Editing a minibinder against a cyclophilin-like protein

The target is a cyclophilin-like domain-containing protein from Bacteroidota.

Target sequence: MIKQITLLGSILAFGIACEKSATLPNENIVVEEAPKDSISMKEDSIVVKVGNQSFTAALLNNETAKAFKALLPVTLKMTELNANEKYASLPKHLPISPIVPSRIQAGDLMMYGTNTLVLFYQPLLTTYSYTKLGSIIDPTKLAKAVGNADVTIHFDIK

Starting binder sequence: MSEKEKKKLRKEFKKILKKFKKLIEKNPDLAEKYFQLLDDLTPEEFYEVLKDDLDLYDEFPNAQLELRKAKAKKKKKQQ

Structure prediction before any mutation:
């Protein structure tokens, strides 16, 4: 049975400075509502073209998705990985807000690190950190369209 | 957290990264467990320590990507 990690223990030692200054904001905290739907189905979308197929992706309303949209149009030669995702480097670093999404759906479009774009075409569980940009609205034909090899994908507004 | 403390943590993260990269080739399953030892930091906390050196920050997801490639190759050989 592994109880603890010596290396992480030394990292945590620096957290005490934050605790000393922190009076937690539990005084008069506004009642927390569960996060509401952050996905907007309206005008914040892009076109994703693979060969003769076109897909619409709905973008989230976040700084990362805004920065990504500002790069468009882009054409990326995306690298196949693990029969579930394609990835490519973007020409610049984007602002990120990384989280562990745990469950990924086919069609999810995410940043890995600050400059790697990832398009997932199969569902999976993950322990890795991403910043979500959005997702393809109808991913039903996505896997066949992208195939199992490297593929050129075009991202454009509207 | 002070800039001096952040610089010290970045130095330690570089050591961890170097060991992680060596382990990927030899034993990718163990490399994955080793990297999970950093999970005591949230992704936001980890980014906050490294955001002033985005090249170093990106070495971690890039190394994880190499790990995923190595695991995919091993799975293919086991068929």

All structures and binding outcomes here are computational predictions, and none has been measured.

Round 1 makes the edit A72V in the binder's fourth helix, where Ala72 just grazes target Asn82. The variant is predicted to bind far more weakly, so the starting sequence remains the working design. No reliable bound arrangement emerges, leaving no new contacts to inspect. Valine branches next to the backbone and suits a helix less well than alanine, which may contribute.

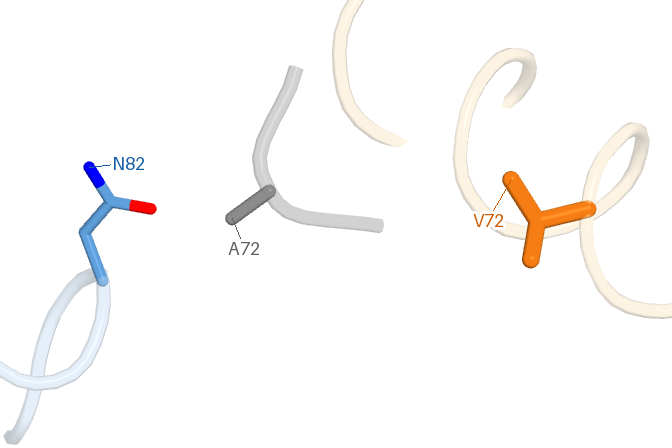
A72V is laid onto the earlier pose beside target Asn82, with the old side chain gray, the new one orange and target residues blue. Dashes in these pictures mark polar contacts in a single prediction; the text follows the consensus of the predictions, so the two can differ.

Round 2 pairs L9I in helix 1 with L37W in helix 2. Leu9 has no lasting contact with the target, while Leu37 rests against target Leu8. Predicted affinity is much lower, and both edits are dropped. The binder cannot be placed with confidence. Tryptophan may be too bulky, or isoleucine may disturb the binder's own packing, but their effects cannot be separated.

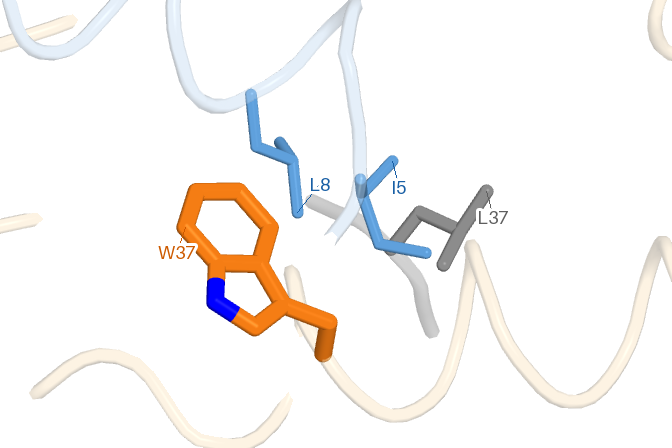
L37W is overlaid on the earlier pose, with target Ile5 and Leu8.

Round 3 combines P61H and Q64E in helix 4. Pro61 lies against target Tyr112 and Gly113, and Gln64 hydrogen-bonds to target Tyr112 and leans on target Tyr128. The modelled interface improves, and this variant becomes the working design.

In a shifted pose, His61 keeps proline's partners, Glu64 keeps glutamine's contacts and adds a hydrogen bond to target Tyr128, and binder Leu65 now reaches target Tyr112. A carboxylate readily accepts hydrogen bonds from tyrosine hydroxyls, and replacing proline may relax the helix. Either edit, or both, could be responsible.

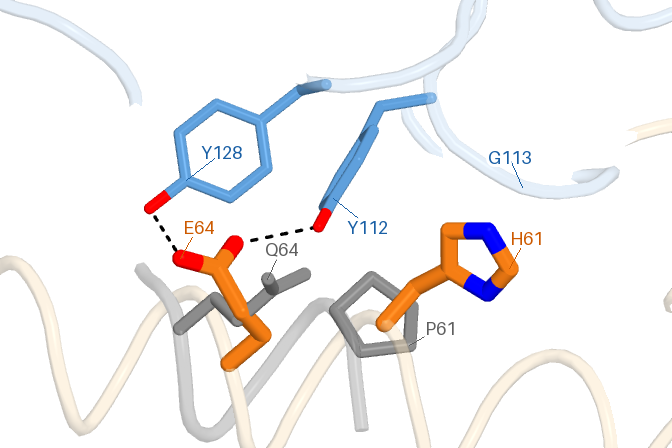
P61H and Q64E appear with target Tyr112, Gly113 and Tyr128.

Round 4 tries Q36Y in helix 2, where Gln36 has no regular partner on the target. Predicted binding is about the same, and the edit is not kept. The pose moves, but the tyrosine finds no partner either, so its ring probably has little to add.

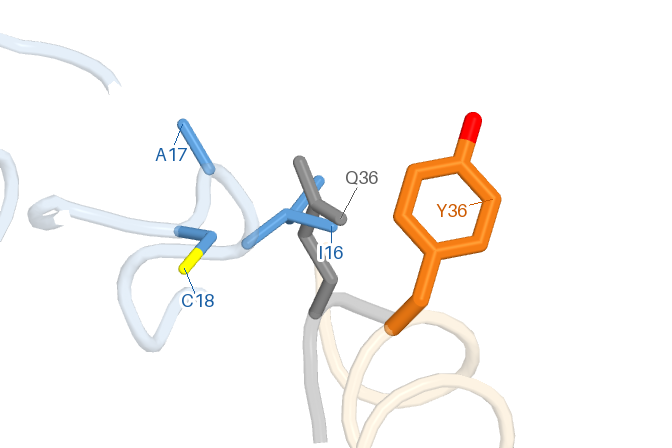
Q36Y is shown with target Ile16, Ala17 and Cys18.

Round 5 makes Y47R in helix 3, replacing a tyrosine that sits against target Ile96. The result is a far poorer predicted binder, and Tyr47 stays. The variant has no dependable pose. A likely reason is that a flexible, charged arginine cannot cover this nonpolar spot as an aromatic ring does.

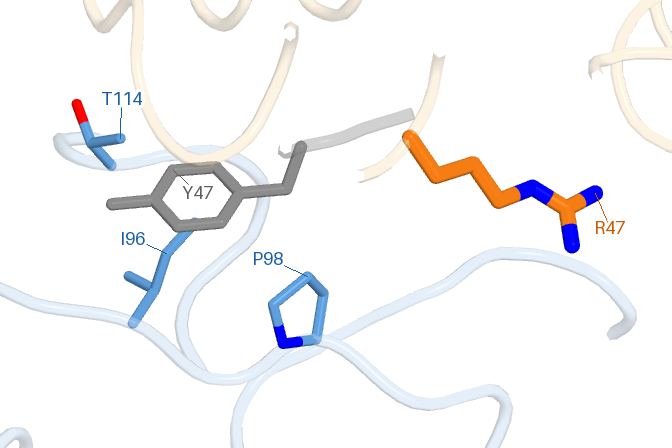
Y47R is laid onto the earlier pose, with target Ile96, Pro98 and Thr114.

Round 6 reverses a charge in helix 2 with E32R. Glu32 only brushes target Lys20. This variant is predicted to bind worse and is set aside. Arg32 grazes target Tyr128, and binder Arg68 gains a hydrogen bond to target Tyr112. Putting a positive charge in place of a negative one near the target's lysine may outweigh that gain.

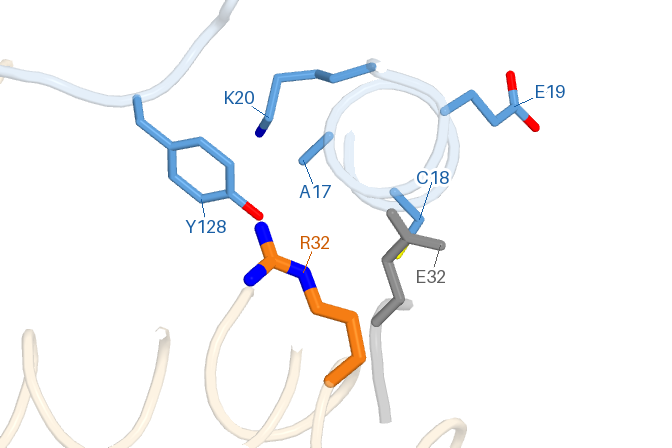
E32R is drawn with target Ala17, Cys18, Glu19, Lys20 and Tyr128.

Round 7 brings K69V and A72L to helix 4, where Lys69 lies along target Tyr87 and Ala72 lightly meets target Asn82. Predicted affinity hardly changes, and neither edit is carried forward. With the pose shifted, Val69 only skims target Leu81, while Leu72 makes fuller contact with target Asn82, so a loss and a gain may cancel. Since leucine is accommodated at 72 here, size alone is unlikely to explain round 1.

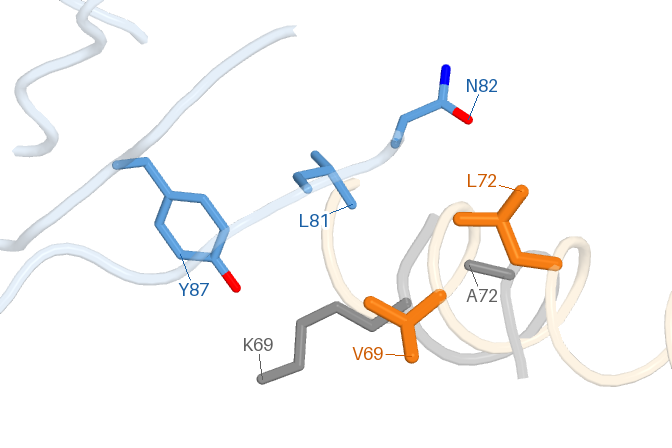
K69V and A72L appear with target Leu81, Asn82 and Tyr87.

Round 8 makes M1V at the binder's amino terminus, where Met1 makes no consistent target contact. The variant is predicted to bind about as well as the working design, which keeps Met1. Val1 touches target Glu19 in an altered pose, but a small nonpolar group against a charged loop residue probably offers little.

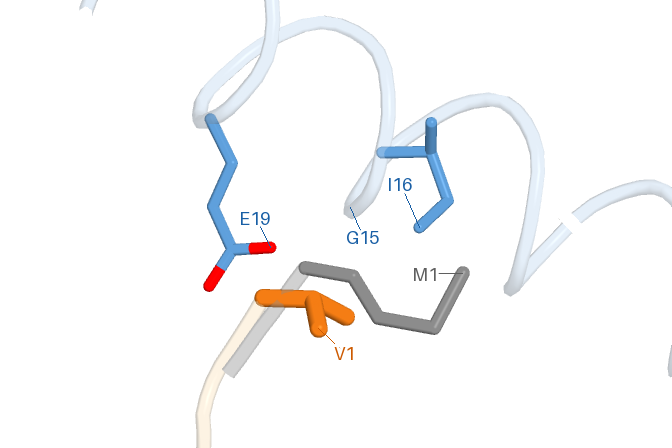
M1V is shown with target Gly15, Ile16 and Glu19, the old binder laid onto the new pose.

Round 9 returns to the partnerless Gln36 of helix 2 with Q36E. The modelled interface is neither clearly better nor worse, so glutamine remains. Although the pose shifts, Glu36 does not engage the target. Both a ring and an acid are tolerated, suggesting that this position contributes little.

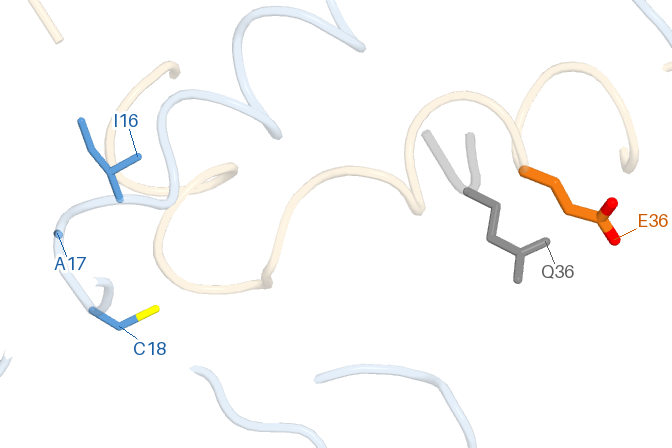
Q36E is shown with target Ile16, Ala17 and Cys18.

Round 10 tries D39M, also in helix 2, at an aspartate with no persistent target contact. Predicted affinity is lower, and the edit is discarded. The pose changes, and Met39 makes no lasting contact either. The contacts do not explain this loss.

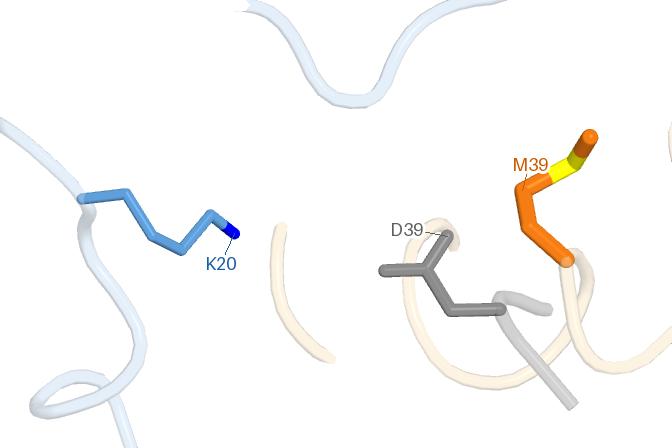
D39M is drawn with target Lys20.

Round 11 makes F35E in the same helix, where Phe35 likewise has no stable hold on the target. The variant is predicted to bind more tightly, and F35E joins P61H and Q64E in the working design.

Glu35 forms a salt bridge with target Lys20. As the pose adjusts, binder Arg68 gains a hydrogen bond to target Tyr112, and binder Leu54 moves from target His93 to Thr114. Binder Pro43 and Tyr57 let go of target Ser129 and Thr114, respectively. The new charge pair is the likeliest cause, and it fits round 6, where removing an acid near the same lysine was unfavorable.

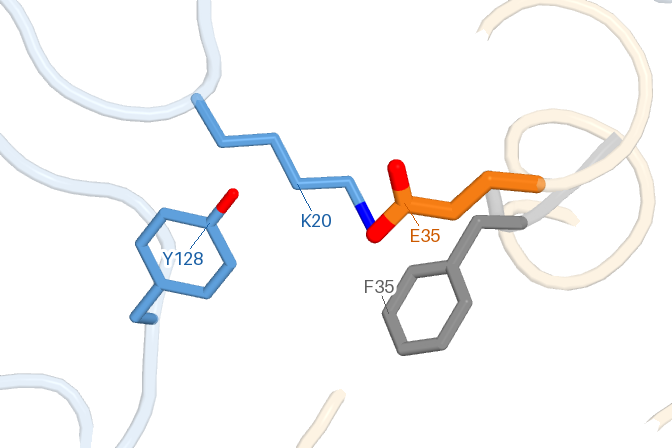
F35E appears with target Lys20 and Tyr128.

Round 12 introduces N62K in helix 4, where Asn62 is in faint contact with target Thr116. Predicted binding is essentially unchanged, and Asn62 is retained. In the shifted pose Lys62 has no steady partner, perhaps because its long, charged side chain turns toward water.

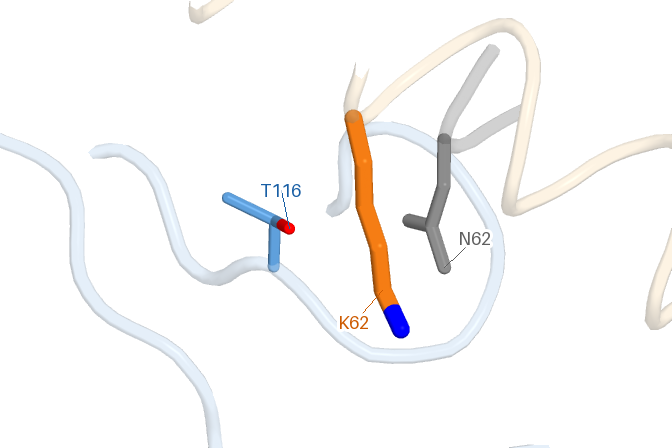
N62K is shown with target Thr116.

Round 13 swaps two leucines for isoleucine, L30I in helix 2 and L65I in helix 4. Leu30 has no regular target contact, whereas Leu65 nestles against target Tyr87 and Tyr112. The modelled interface deteriorates, and both leucines stay. Ile30 remains unengaged and Ile65 touches both tyrosines, but the pose moves: among other changes, binder Pro43 trades target Val100 for Ser129. This pair alone cannot show which edit is costly.

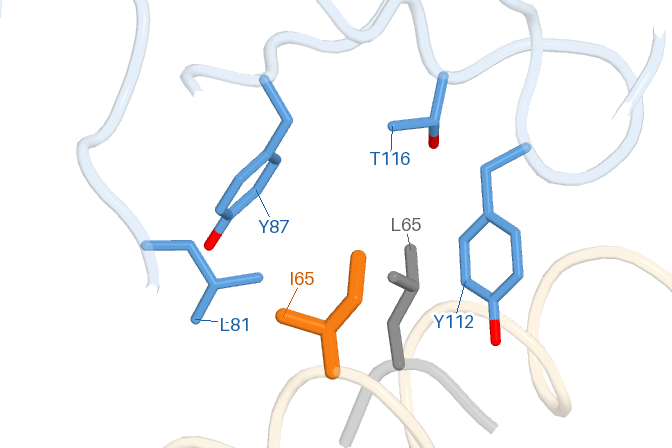
L65I is drawn with target Leu81, Tyr87, Tyr112 and Thr116.

Round 14 makes L65I by itself, at the leucine lying against target Tyr87 and Tyr112. It is a poorer predicted binder than the working design and is not kept, so this edit is enough to cause a loss without L30I. Ile65 retains both partners, while the pose shifts and binder Leu54 slides from target Thr114 to His93. Isoleucine's earlier branch probably fits the rings, or the helix, less well. Touching the same residues does not guarantee the same fit.

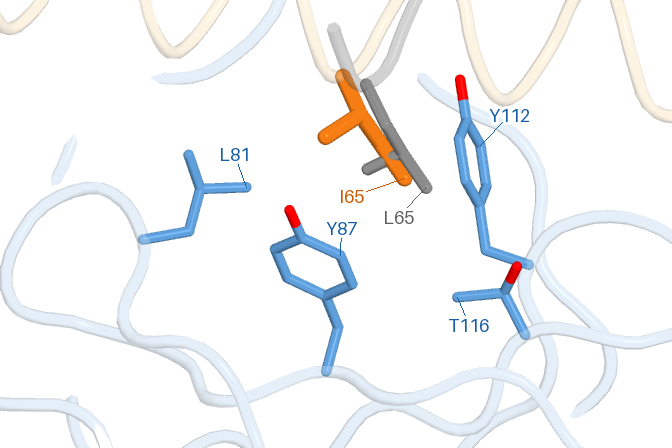
The single edit L65I appears with target Leu81, Tyr87, Tyr112 and Thr116.

Round 15 tries N62L at the helix 4 asparagine that brushes target Thr116. The variant is predicted to bind more weakly and is dropped. Leu62 only skims target Ser89 and Thr116. Contacts appear elsewhere, including a hydrogen bond from binder Asp55 to target His93, but binder Pro43 and Tyr47 lose target Val100 and Pro98, respectively. Because lysine was tolerated, the trouble may be a branched, nonpolar group nudging the binder out of position.

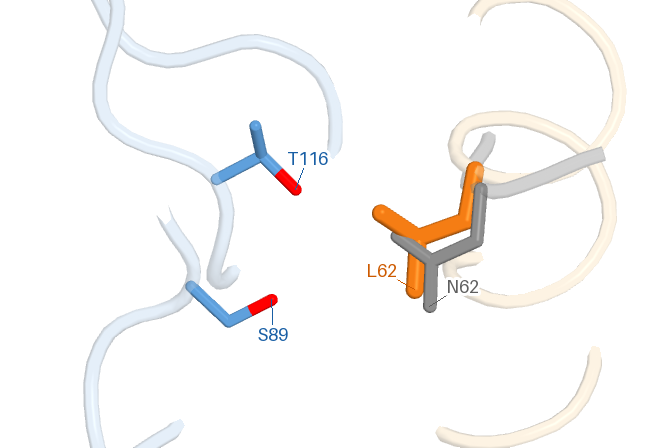
N62L is shown with target Ser89 and Thr116, the old binder laid onto the new pose.

Round 16 couples D40K in helix 2 with L65M in helix 4. Asp40 rests on target Ile5, and Leu65 on target Tyr87 and Tyr112. Predicted affinity is far lower, and neither edit is adopted. Lys40 has no lasting contact, Met65 keeps both tyrosines, and in the changed pose binder Arg68 gains a hydrogen bond to target Tyr130. The lost contact, the charge reversal or the new shape at 65 could each contribute.

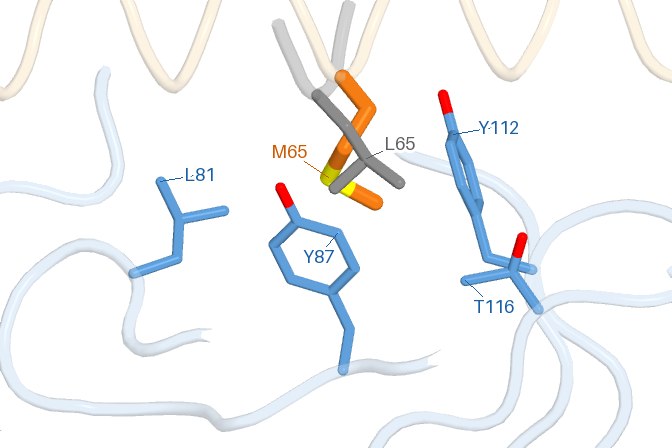
L65M is drawn with target Leu81, Tyr87, Tyr112 and Thr116.

Round 17 combines E45F in helix 3 with H61T in helix 4. Glu45 grazes target Met1 and Lys3, and His61 lies against target Tyr112 and Gly113. The variant is predicted to bind much worse, leaving the working design unchanged.

Phe45 settles on target Leu8, as does binder Phe13, and Thr61 keeps histidine's partners. Among other rearrangements, binder Tyr47 loses target Ile96 and Pro98, and binder Leu54 loses target Thr114. Displacing Tyr47 is a plausible cause, in line with round 5, though neither edit can be singled out.

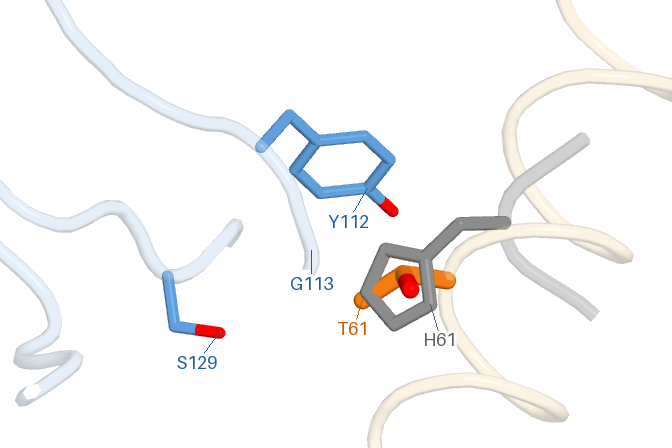
H61T appears with target Tyr112, Gly113 and Ser129.

The best design overall comes from round 11 and carries F35E, P61H and Q64E. It is a far better predicted binder than the start, and its interface is modelled with confidence.

Final binder sequence: MSEKEKKKLRKEFKKILKKFKKLIEKNPDLAEKYEQLLDDLTPEEFYEVLKDDLDLYDEFHNAELELRKAKAKKKKKQQ

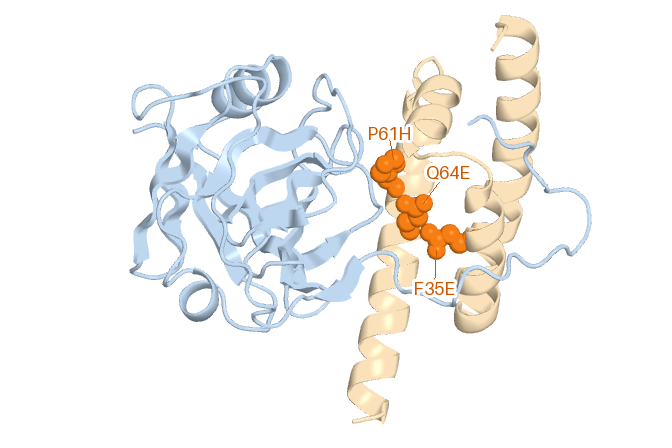
The whole final complex is shown with the target pale blue, the binder pale orange and the side chains that differ from the start as orange spheres.

Against this target, the predictions favor a binder whose fourth helix covers a group of tyrosines. Binder position 65 prefers leucine to isoleucine against target Tyr87 and Tyr112. His61 and Glu64 are favored as a pair, the first lying on target Tyr112 and Gly113, the second hydrogen-bonding to target Tyr112 and touching target Tyr128. Binder Arg68 forms a salt bridge with target Glu85, binder Asp58 hydrogen-bonds to target His93 and Thr114, and binder Tyr57 covers target Ile96 and Gly113, although these positions were never varied.

Beyond that helix, the predictions favor tyrosine at binder position 47, over target Ile96 and Pro98, and acids at 32 and 35, near target Lys20. They disfavor arginine at binder positions 32 and 47, methionine at 39, leucine at 62 and valine at 72, while the edits at 1 and 36 make little difference. No added hydrophobic side chain brings a predicted gain here. The modelled interface favors matching charges and hydrogen-bond partners while preserving the existing nonpolar fit.